# Nanobody substitutions against a Paracoccaceae integrase

The surface covered by the starting nanobody was mostly helical, a mixture of charged, polar and hydrophobic side chains with small contributions from strand and loop. It belonged to an integrase from Paracoccaceae, and the sequence used may be just one domain of that protein.

Target sequence: MTKLNDSQLRKLKPTEKTQKIGDGLGLTFVLKPNGSRYWHFNYRWYGKQRTISFGTYPETSLKSARDQRTEAREFLAQKIDPSAERKNSNLAAREAEIAKVRADVHLEELNAD

Starting nanobody: EVQLVESGGGLVQAGGFLRLSCELRGSPGFFYVMAWFRQAPGKEREFVAGMTYNGNAVEFVKGRFTISRDNAKSTVYLQMSSLKPEDTAIYFCARGLARRGMGRPESRDYWGRGTQVTVSS

Predicted starting complex, target first:
């Protein structure tokens, strides 16, 4: 069975129902009735089903979607939840902003003396 | 094999502009924090800017440096404007897990070789 290719994806037309086409190992191409095209990665995490969006097609190419699947599966092999890394990304940015504010305040205190 | 390849450094006059590029090879970097650090002679490597998977940016150089990414090219950029001699340093691109934070050098798992930026007065 031949896996997905870009020619097939470009030729798909919307219908009245959402179409879901798998590329294996959790990667799914989703075509909505309104013409929206998405990449979803589906996996299980301690018995719970999880889904990550890899973005829209063609902005995220088939090659890019497959590379992202590989990266997400590497995380799973290391027992790192790919969904949790999205939440950790927001926390990491917030912590860096706080560290900058604290450093700026400390510098202001030194200069005021 | 994961590799980070920086480019775009050089000599520029004060007040000038540069755009650094960092191509991530061997991984899309989709689930990692991408960051720029810099190191001036005799100083420790310091955080300059970072970008999360979902596009949140943290920039330490007061509105003069902007980080961005191009997912199609697996490339992260540092747009530098209003450059000053004190910005002279080797600029490094780095990658790391978000759960380990953004701004600490010890939390990065891959580093580029660096690109020299020299700002003359």
């Amino acid at each position: 069975m031949t896996k997905l290719n870009d020619s097939q994806l470009r030729k798909l037309k919307p219908t009245e129902k959402t179409q879901k086409i798998g590329d294996g190992l959790g990667l799914t191409f989703v075509l909505k009735p309104n013409g929206s095209r998405y990449w979803h990665f589906n996996y299980r995490w301690y018995g719970k089903q999880r889904t990550i969006s890899f973005g829209t097609y063609p902005e995220t190419s088939l090659k890019s979607a497959r590379d992202q699947r590989t990266e997400a599966r590497e995380f799973l092999a290391q027992k790192i939840d790919p969904s949790a890394e999205r939440k950790n990304s927001n926390l990491a940015a917030r912590e860096a902003e706080i560290a900058k504010v604290r450093a700026d305040v400390h510098l202001e205190e030194l200069n005021a003396d | 094999e994961v590799q980070l390849v920086e480019s775009g450094g050089g000599l520029v006059q004060a007040g000038g502009f540069l755009r650094l590029s960092c191509e991530l090879r061997g991984s899309p970097g989709f689930f990692y924090v991408m960051a720029w650090f810099r190191q001036a002679p005799g100083k420790e490597r310091e955080f300059v800017a970072g970008m999360t998977y979902n596009g949140n940016a943290v920039e330490f150089v007061k509105g003069r440096f902007t980080i961005s990414r191009d997912n199609a090219k697996s490339t992260v950029y540092l747009q530098m404007s209003s450059l000053k001699p004190e910005d002279t340093a080797i600029y490094f691109c780095a990658r790391g897990l978000a759960r380990r934070g953004m701004g600490r050098p010890e939390s990065r798992d891959y580093w580029g070789r660096g690109t020299q930026v020299t700002v003359s007065s």

All structures and changes in binding described here were computed, and none was measured at the bench. Residues are numbered sequentially along each chain, without an antibody numbering scheme. Substitutions were always in the binder, and each design was built on and compared with the best so far, called the incumbent.

Design 1. A98S added a hydroxyl to a CDR3 alanine that lay against the target's N88 and S89 and hydrogen-bonded to E85 through its backbone. The design ranked worse than the starting nanobody. It could not be placed reliably on the target, so there were no new contacts to read, though a polar group may have been awkward in this spot.

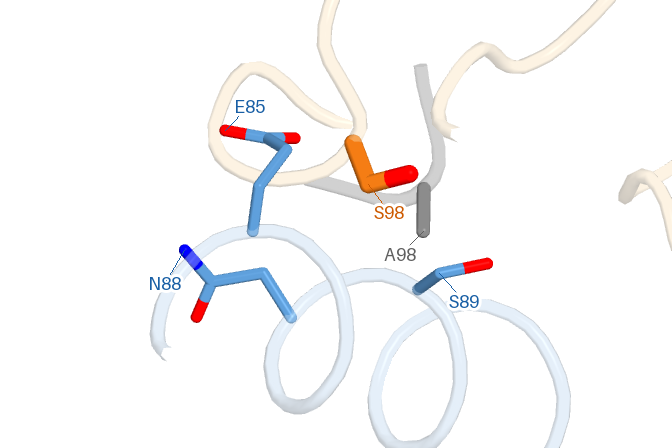
A98S beside target E85, N88 and S89, with the old side chain in gray, the new one in orange and target residues in blue. Dashes in these pictures mark polar contacts in a single prediction; some don't hold up in repeat predictions, and the text doesn't count them.

Design 2. P28R/G29K/Y32I changed three CDR1 residues that met the target's E71. P28 also touched target D67 and Q68, G29 supplied a backbone hydrogen bond, and Y32 also touched target F75. The combination was predicted to impair binding severely, and no dependable pose emerged. Nearby acidic residues evidently did not guarantee a benefit from positive charges, but no single substitution could be blamed.

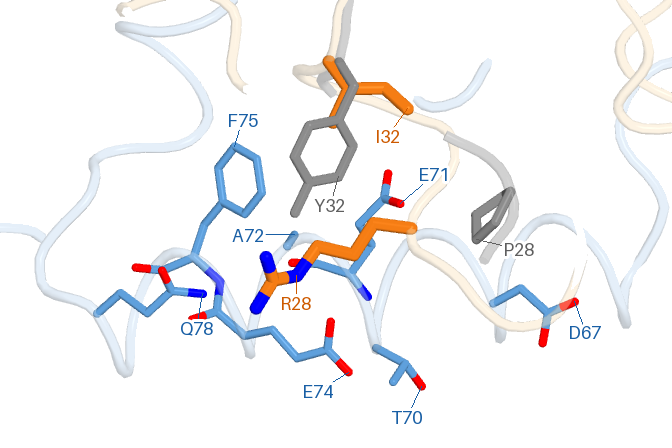
P28R and Y32I laid onto the incumbent's pose, near target D67, E71 and F75.

Design 3. Y53V replaced a CDR2 tyrosine that only grazed the target's S53, R86 and S89. This design ranked better and became the incumbent. V53 rested against target R86 and S89 and made a backbone hydrogen bond to S89. Binder N54 gained a hydrogen bond to the backbone of target R86, while binder N56 lost its bond to target N90. The smaller side chain probably let the loop settle closer.

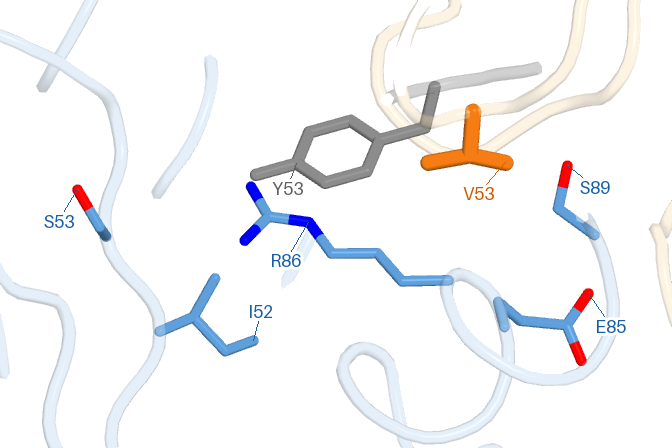
Y53V with target S53, R86 and S89.

Design 4. F31Y/N54Y introduced two tyrosines. F31 had sat among the target's F54, E71, A72, F75 and P82, and N54 had hydrogen-bonded to target R86 and N90. The result was expected to be a far weaker binder, and its placement was uncertain. A hydroxyl in a largely hydrophobic patch, or the loss of the asparagine's hydrogen bonds, could each have been responsible.

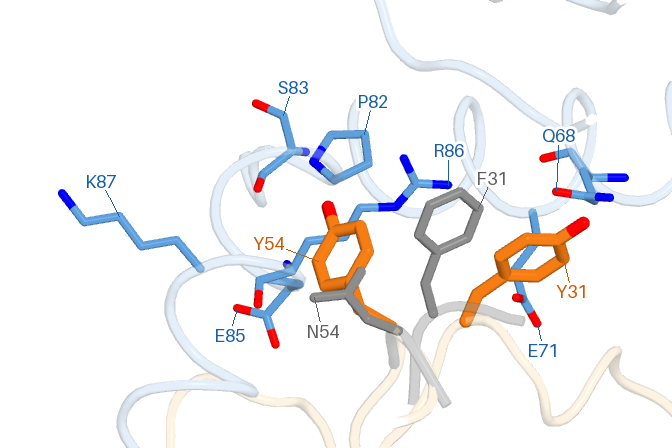
F31Y and N54Y laid onto the incumbent's pose, near target E71, P82 and R86.

Design 5. F30T/F31T exchanged both CDR1 phenylalanines for threonine. F30 had touched the target's D67 and Q68, and F31 the patch around target A72 and F75. The pair was predicted to destabilize the complex greatly. No trustworthy pose was found, but two short, polar side chains plausibly covered too little of this surface.

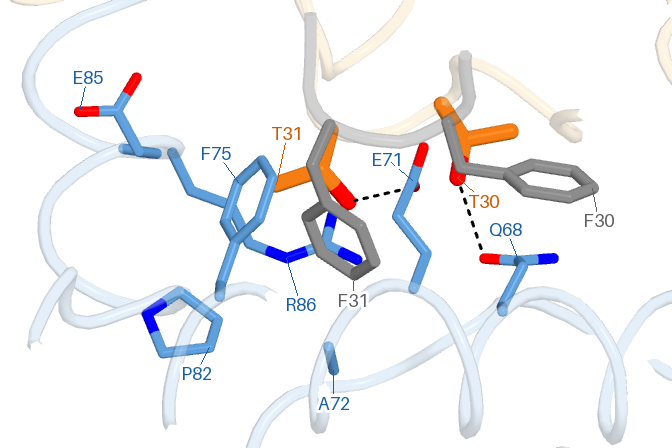
F30T and F31T with target Q68, E71, A72 and F75.

Design 6. F30H/T52N/A98P involved all three CDRs. F30 had contacted target D67 and Q68, T52 target S89, and A98 target E85, N88 and S89. The design ranked far worse and had no reliable placement. Proline lacks a backbone amide hydrogen and might have broken the bond to target E85, although the other substitutions could also have contributed.

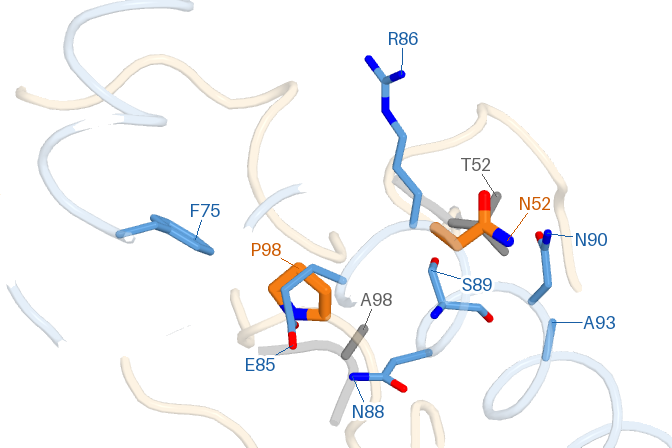
A98P and T52N laid onto the incumbent's pose, near target E85, N88 and S89.

Design 7. G101L put a side chain on a CDR3 glycine that had just brushed the target's A92. It was predicted to bind worse. L101 did reach target A92 and A93, but binder R99 lost its contacts with target I80 and N88 and its backbone hydrogen bond to E85. The added bulk seemed to gain local packing by disturbing the rest of the loop.

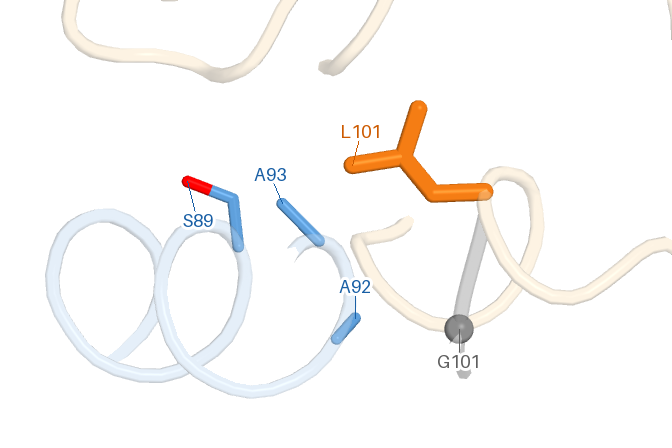
G101L with target S89, A92 and A93, the old binder laid onto the new pose.

Design 8. G29S/V53W enlarged two residues. G29 had bonded through its backbone to target E71, and V53 had rested on target R86 and S89. A much weaker binder was expected from this pair. S29 hardly reached the glutamate, W53 kept only the contact with target R86, and binder N54 lost its hold on that arginine. Both sites gave up backbone hydrogen bonds, so either could have accounted for the decline.

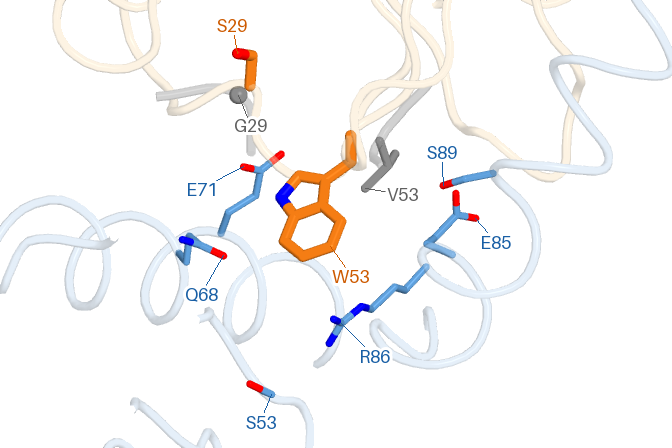
V53W and G29S with target E71, R86 and S89.

Design 9. P28S/F31L/G103L altered a proline now only skimming target E71, the phenylalanine in the patch around target F75, and a CDR3 glycine with no steady contact. The design ranked about level with the incumbent and was not kept. S28 hydrogen-bonded to target E71, L31 touched target E71, A72 and F75, and L103 reached target A96. Losses elsewhere, including CDR2 contacts with target R86, may have offset these gains.

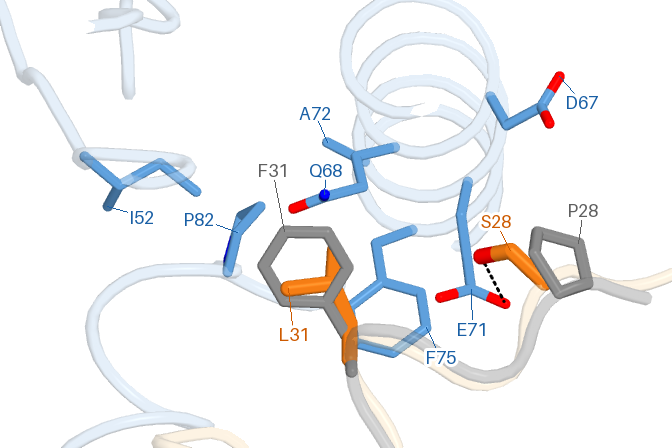
F31L and P28S with target D67, E71, A72 and F75.

Design 10. S27M/Y32L/L97K replaced a serine hydrogen-bonded to target E71, a tyrosine lying on target E71 and F75, and a CDR3 leucine against target F75 and I80. Binding was predicted to be far worse, with no credible pose. Methionine could not replace the serine hydroxyl, and lysine brought charge to a hydrophobic contact, but neither possible cost could be separated from the loss of the tyrosine.

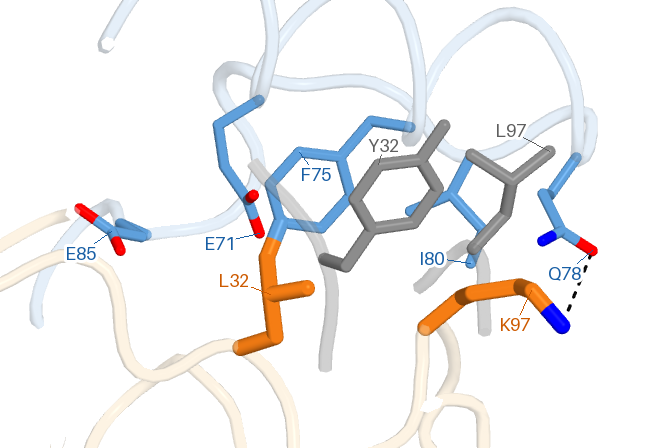
L97K and Y32L with target E71, F75 and I80.

Design 11. F30L/F31L/G103L installed three leucines. F30 had lain on target D67 and Q68, F31 had occupied the patch around target F75, and G103 had lacked a steady partner. The set was predicted to stabilize the complex and was carried forward. L30 touched target S64 and Q68, L31 touched target F54, Q68, E71, A72 and F75, and both kept their backbone bonds to E71. L103 met target A96. Design 9 had shared two of these substitutions, which suggested that leucine at 30 mattered in this combination.

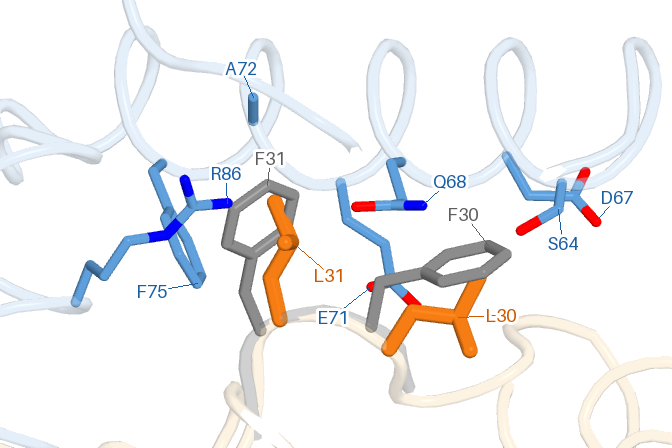
F30L and F31L with target S64, Q68, E71 and F75.

Design 12. R99M removed the charge from a CDR3 residue that lay along the target's E85 and N88, with a backbone hydrogen bond to E85. It ranked far worse than the new incumbent. The nanobody adopted a different pose, with M99 against target N90. The arginine's positive charge near the glutamate may have helped to position the loop.

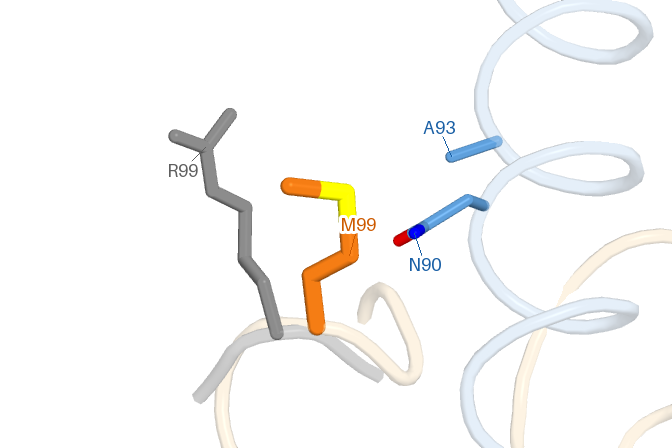
R99M with target N90 and A93, the old binder laid onto the new pose.

Design 13. L31F restored the original residue where leucine had contacted the target's F54, Q68, E71, A72 and F75. This single reversal was predicted to impair binding sharply, and it left the pose uncertain. Leucine was therefore preferred in this background. Since earlier incumbents had accommodated phenylalanine, the preference probably depended on other residues, perhaps the neighboring L30.

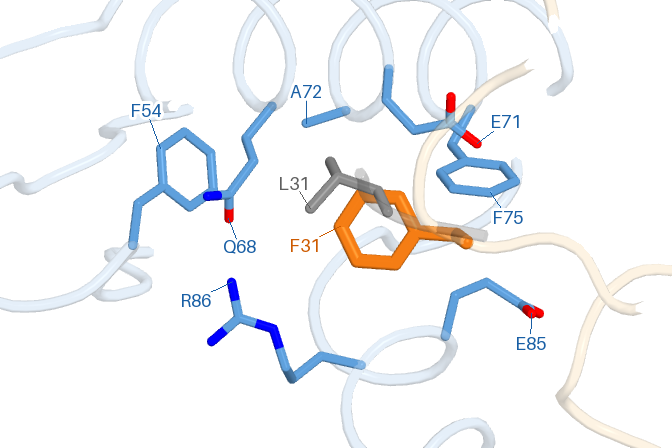
L31F with target F54, E71, A72 and F75.

Design 14. P28S/R108Y changed a proline resting on target D67 and E71 and a CDR3 arginine with no steady target contact. The design was expected to be a stronger binder and took over as incumbent. S28 stayed against target D67 and bonded to E71 through both side chain and backbone, while Y108 found no lasting partner. Farther away, binder K62 gained a salt bridge with target E97, and binder F60 a backbone hydrogen bond to target K100. The serine's bonds offered a plausible explanation, but neither substitution was tested alone.

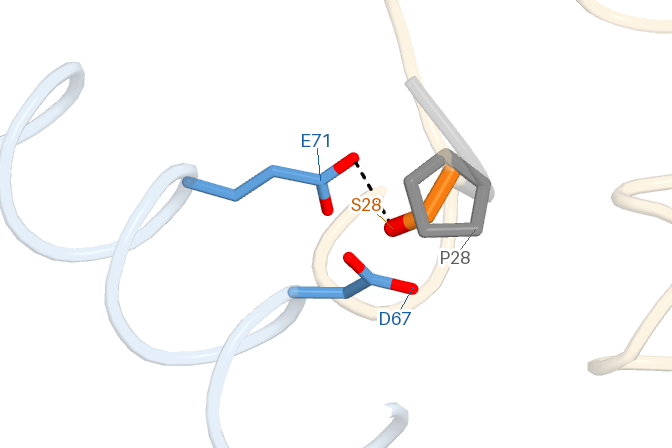
P28S with target D67 and E71.

Design 15. L103F enlarged the leucine that touched the target's A96. Predicted binding was essentially unchanged, and the leucine stayed. F103 spread over target E95, A96 and A99, and binder M102 gained contacts with target A92 and A96. The contacts did not explain why this wider coverage brought no benefit.

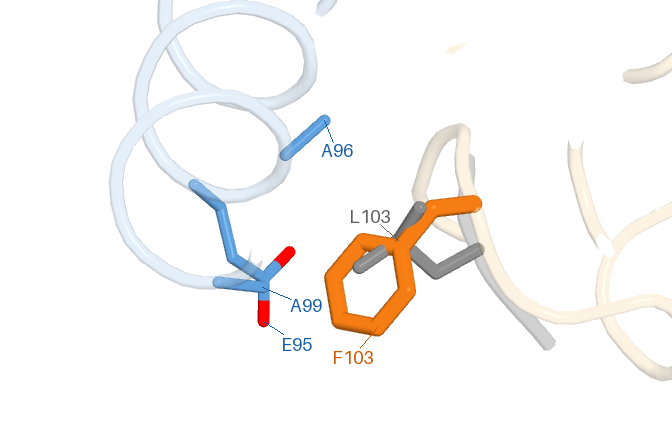
L103F with target E95, A96 and A99.

Design 16. L30F/L31F/L103T replaced the leucines lying on target S64 and Q68, on the patch around target F75, and on target A96, respectively. It was predicted to destabilize the complex substantially. F30 touched target F54 and Q68, F31 extended to target I52, F54 and P82, and T103 still met target A96. However, binder S28 and F60 lost their backbone hydrogen bonds, and binder L97 left target I80. The rings may have packed more widely at the expense of the fit elsewhere, though the threonine's share was unknown.

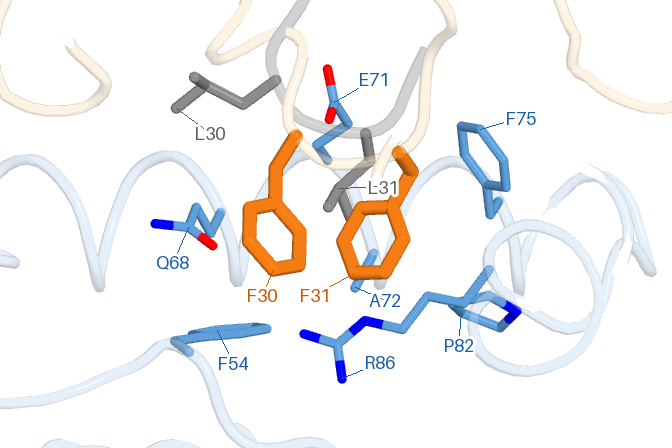
L30F and L31F with target F54, Q68, F75 and P82.

Design 17. G29D/Y32A changed the glycine whose backbone bonded to target E71 and the tyrosine covering target E71 and F75. The design ranked far worse, and no convincing arrangement of the complex appeared. Repulsion between aspartate and the glutamate, reduced backbone freedom and loss of the ring were all possible causes.

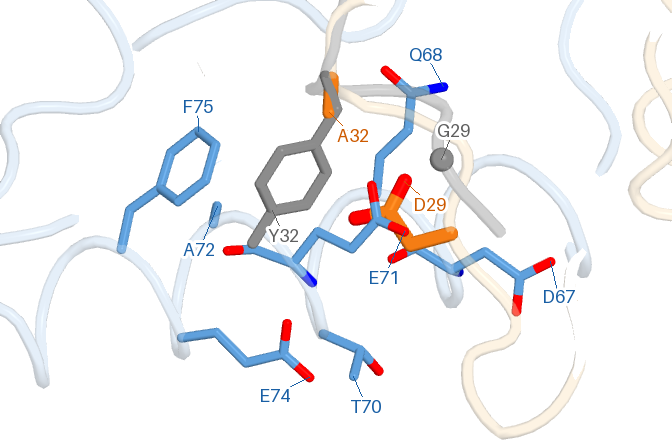
Y32A and G29D laid onto the incumbent's pose, near target D67, E71 and F75.

Design 18. L30F reverted only the leucine against the target's S64 and Q68. The nanobody was predicted to bind worse. F30 kept target Q68 and the backbone bond to E71 but no longer reached S64. Binder L31 also lost target Q68, and binder L97 lost target E85, although CDR2 regained contacts with target R86. Leucine's smaller, branched shape apparently suited this helix face better.

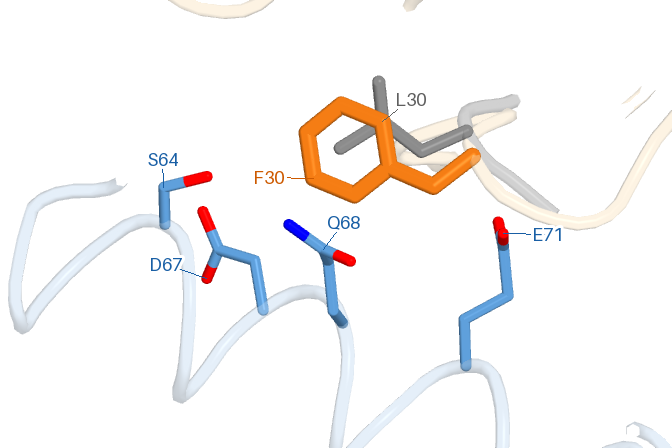
L30F with target S64, D67, Q68 and E71.

Design 19. Y32D placed an aspartate where tyrosine had lain across the target's E71 and F75. It was predicted to impair binding greatly. The pose changed, and D32 made no consistent contact with the target. Removing an aromatic surface while bringing negative charge toward a glutamate was the likely reason.

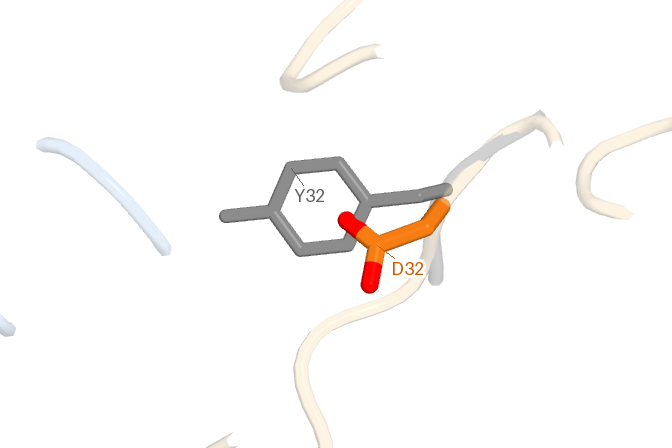
Y32D, with the old binder laid onto the new pose.

The best design overall was design 14, which ranked far better than the start and carried P28S/F30L/F31L/Y53V/G103L/R108Y.

Final nanobody: EVQLVESGGGLVQAGGFLRLSCELRGSSGLLYVMAWFRQAPGKEREFVAGMTVNGNAVEFVKGRFTISRDNAKSTVYLQMSSLKPEDTAIYFCARGLARRGMLRPESYDYWGRGTQVTVSS

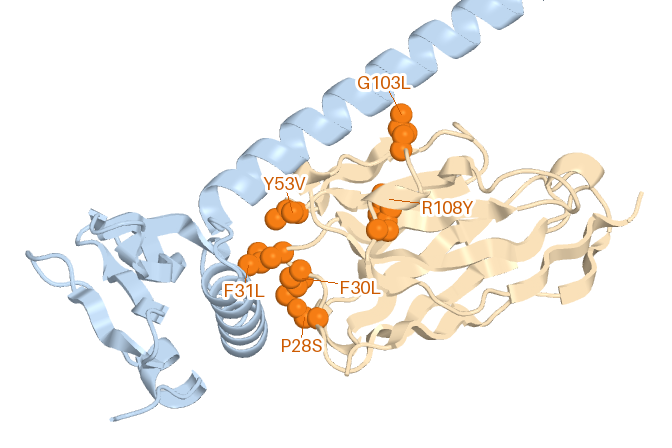
The whole final complex, with the target in pale blue, the binder in pale orange and the side chains that differ from the start as orange spheres.

The predictions favored a binder whose CDR1 surrounded the target's E71 with hydrogen bonds, from serines at 27 and 28 and from the backbone of residues 28 to 31. Leucine was preferred over phenylalanine at 30, against target S64 and Q68, and at 31, against target A72 and F75, each supported by a single reversal. Tyrosine at 32 completed this patch. Every design that replaced it or G29 ranked far worse, although the glycine was never changed alone.

Around the target's E85 to N90, the predictions favored a compact valine at binder position 53, a hydrogen-bonding asparagine at 54, alanine at 98 and arginine at 99, with hydrophobic L97 reaching target F75 and I80. The evidence for 54 and 97 came only from combined substitutions. Farther along, framework residues F60 and K62 met target K100 and E97, and either leucine or phenylalanine at 103 served against target A96.

The predictions disfavored acidic side chains near target E71, threonines in place of the hydrophobic pair at binder 30 and 31, serine at 98, methionine at 99 and leucine's bulk at 101. Extra packing was not enough by itself, and the favored side chains were those that fitted while leaving the backbone hydrogen bonds to target E71, E85 and S89 intact.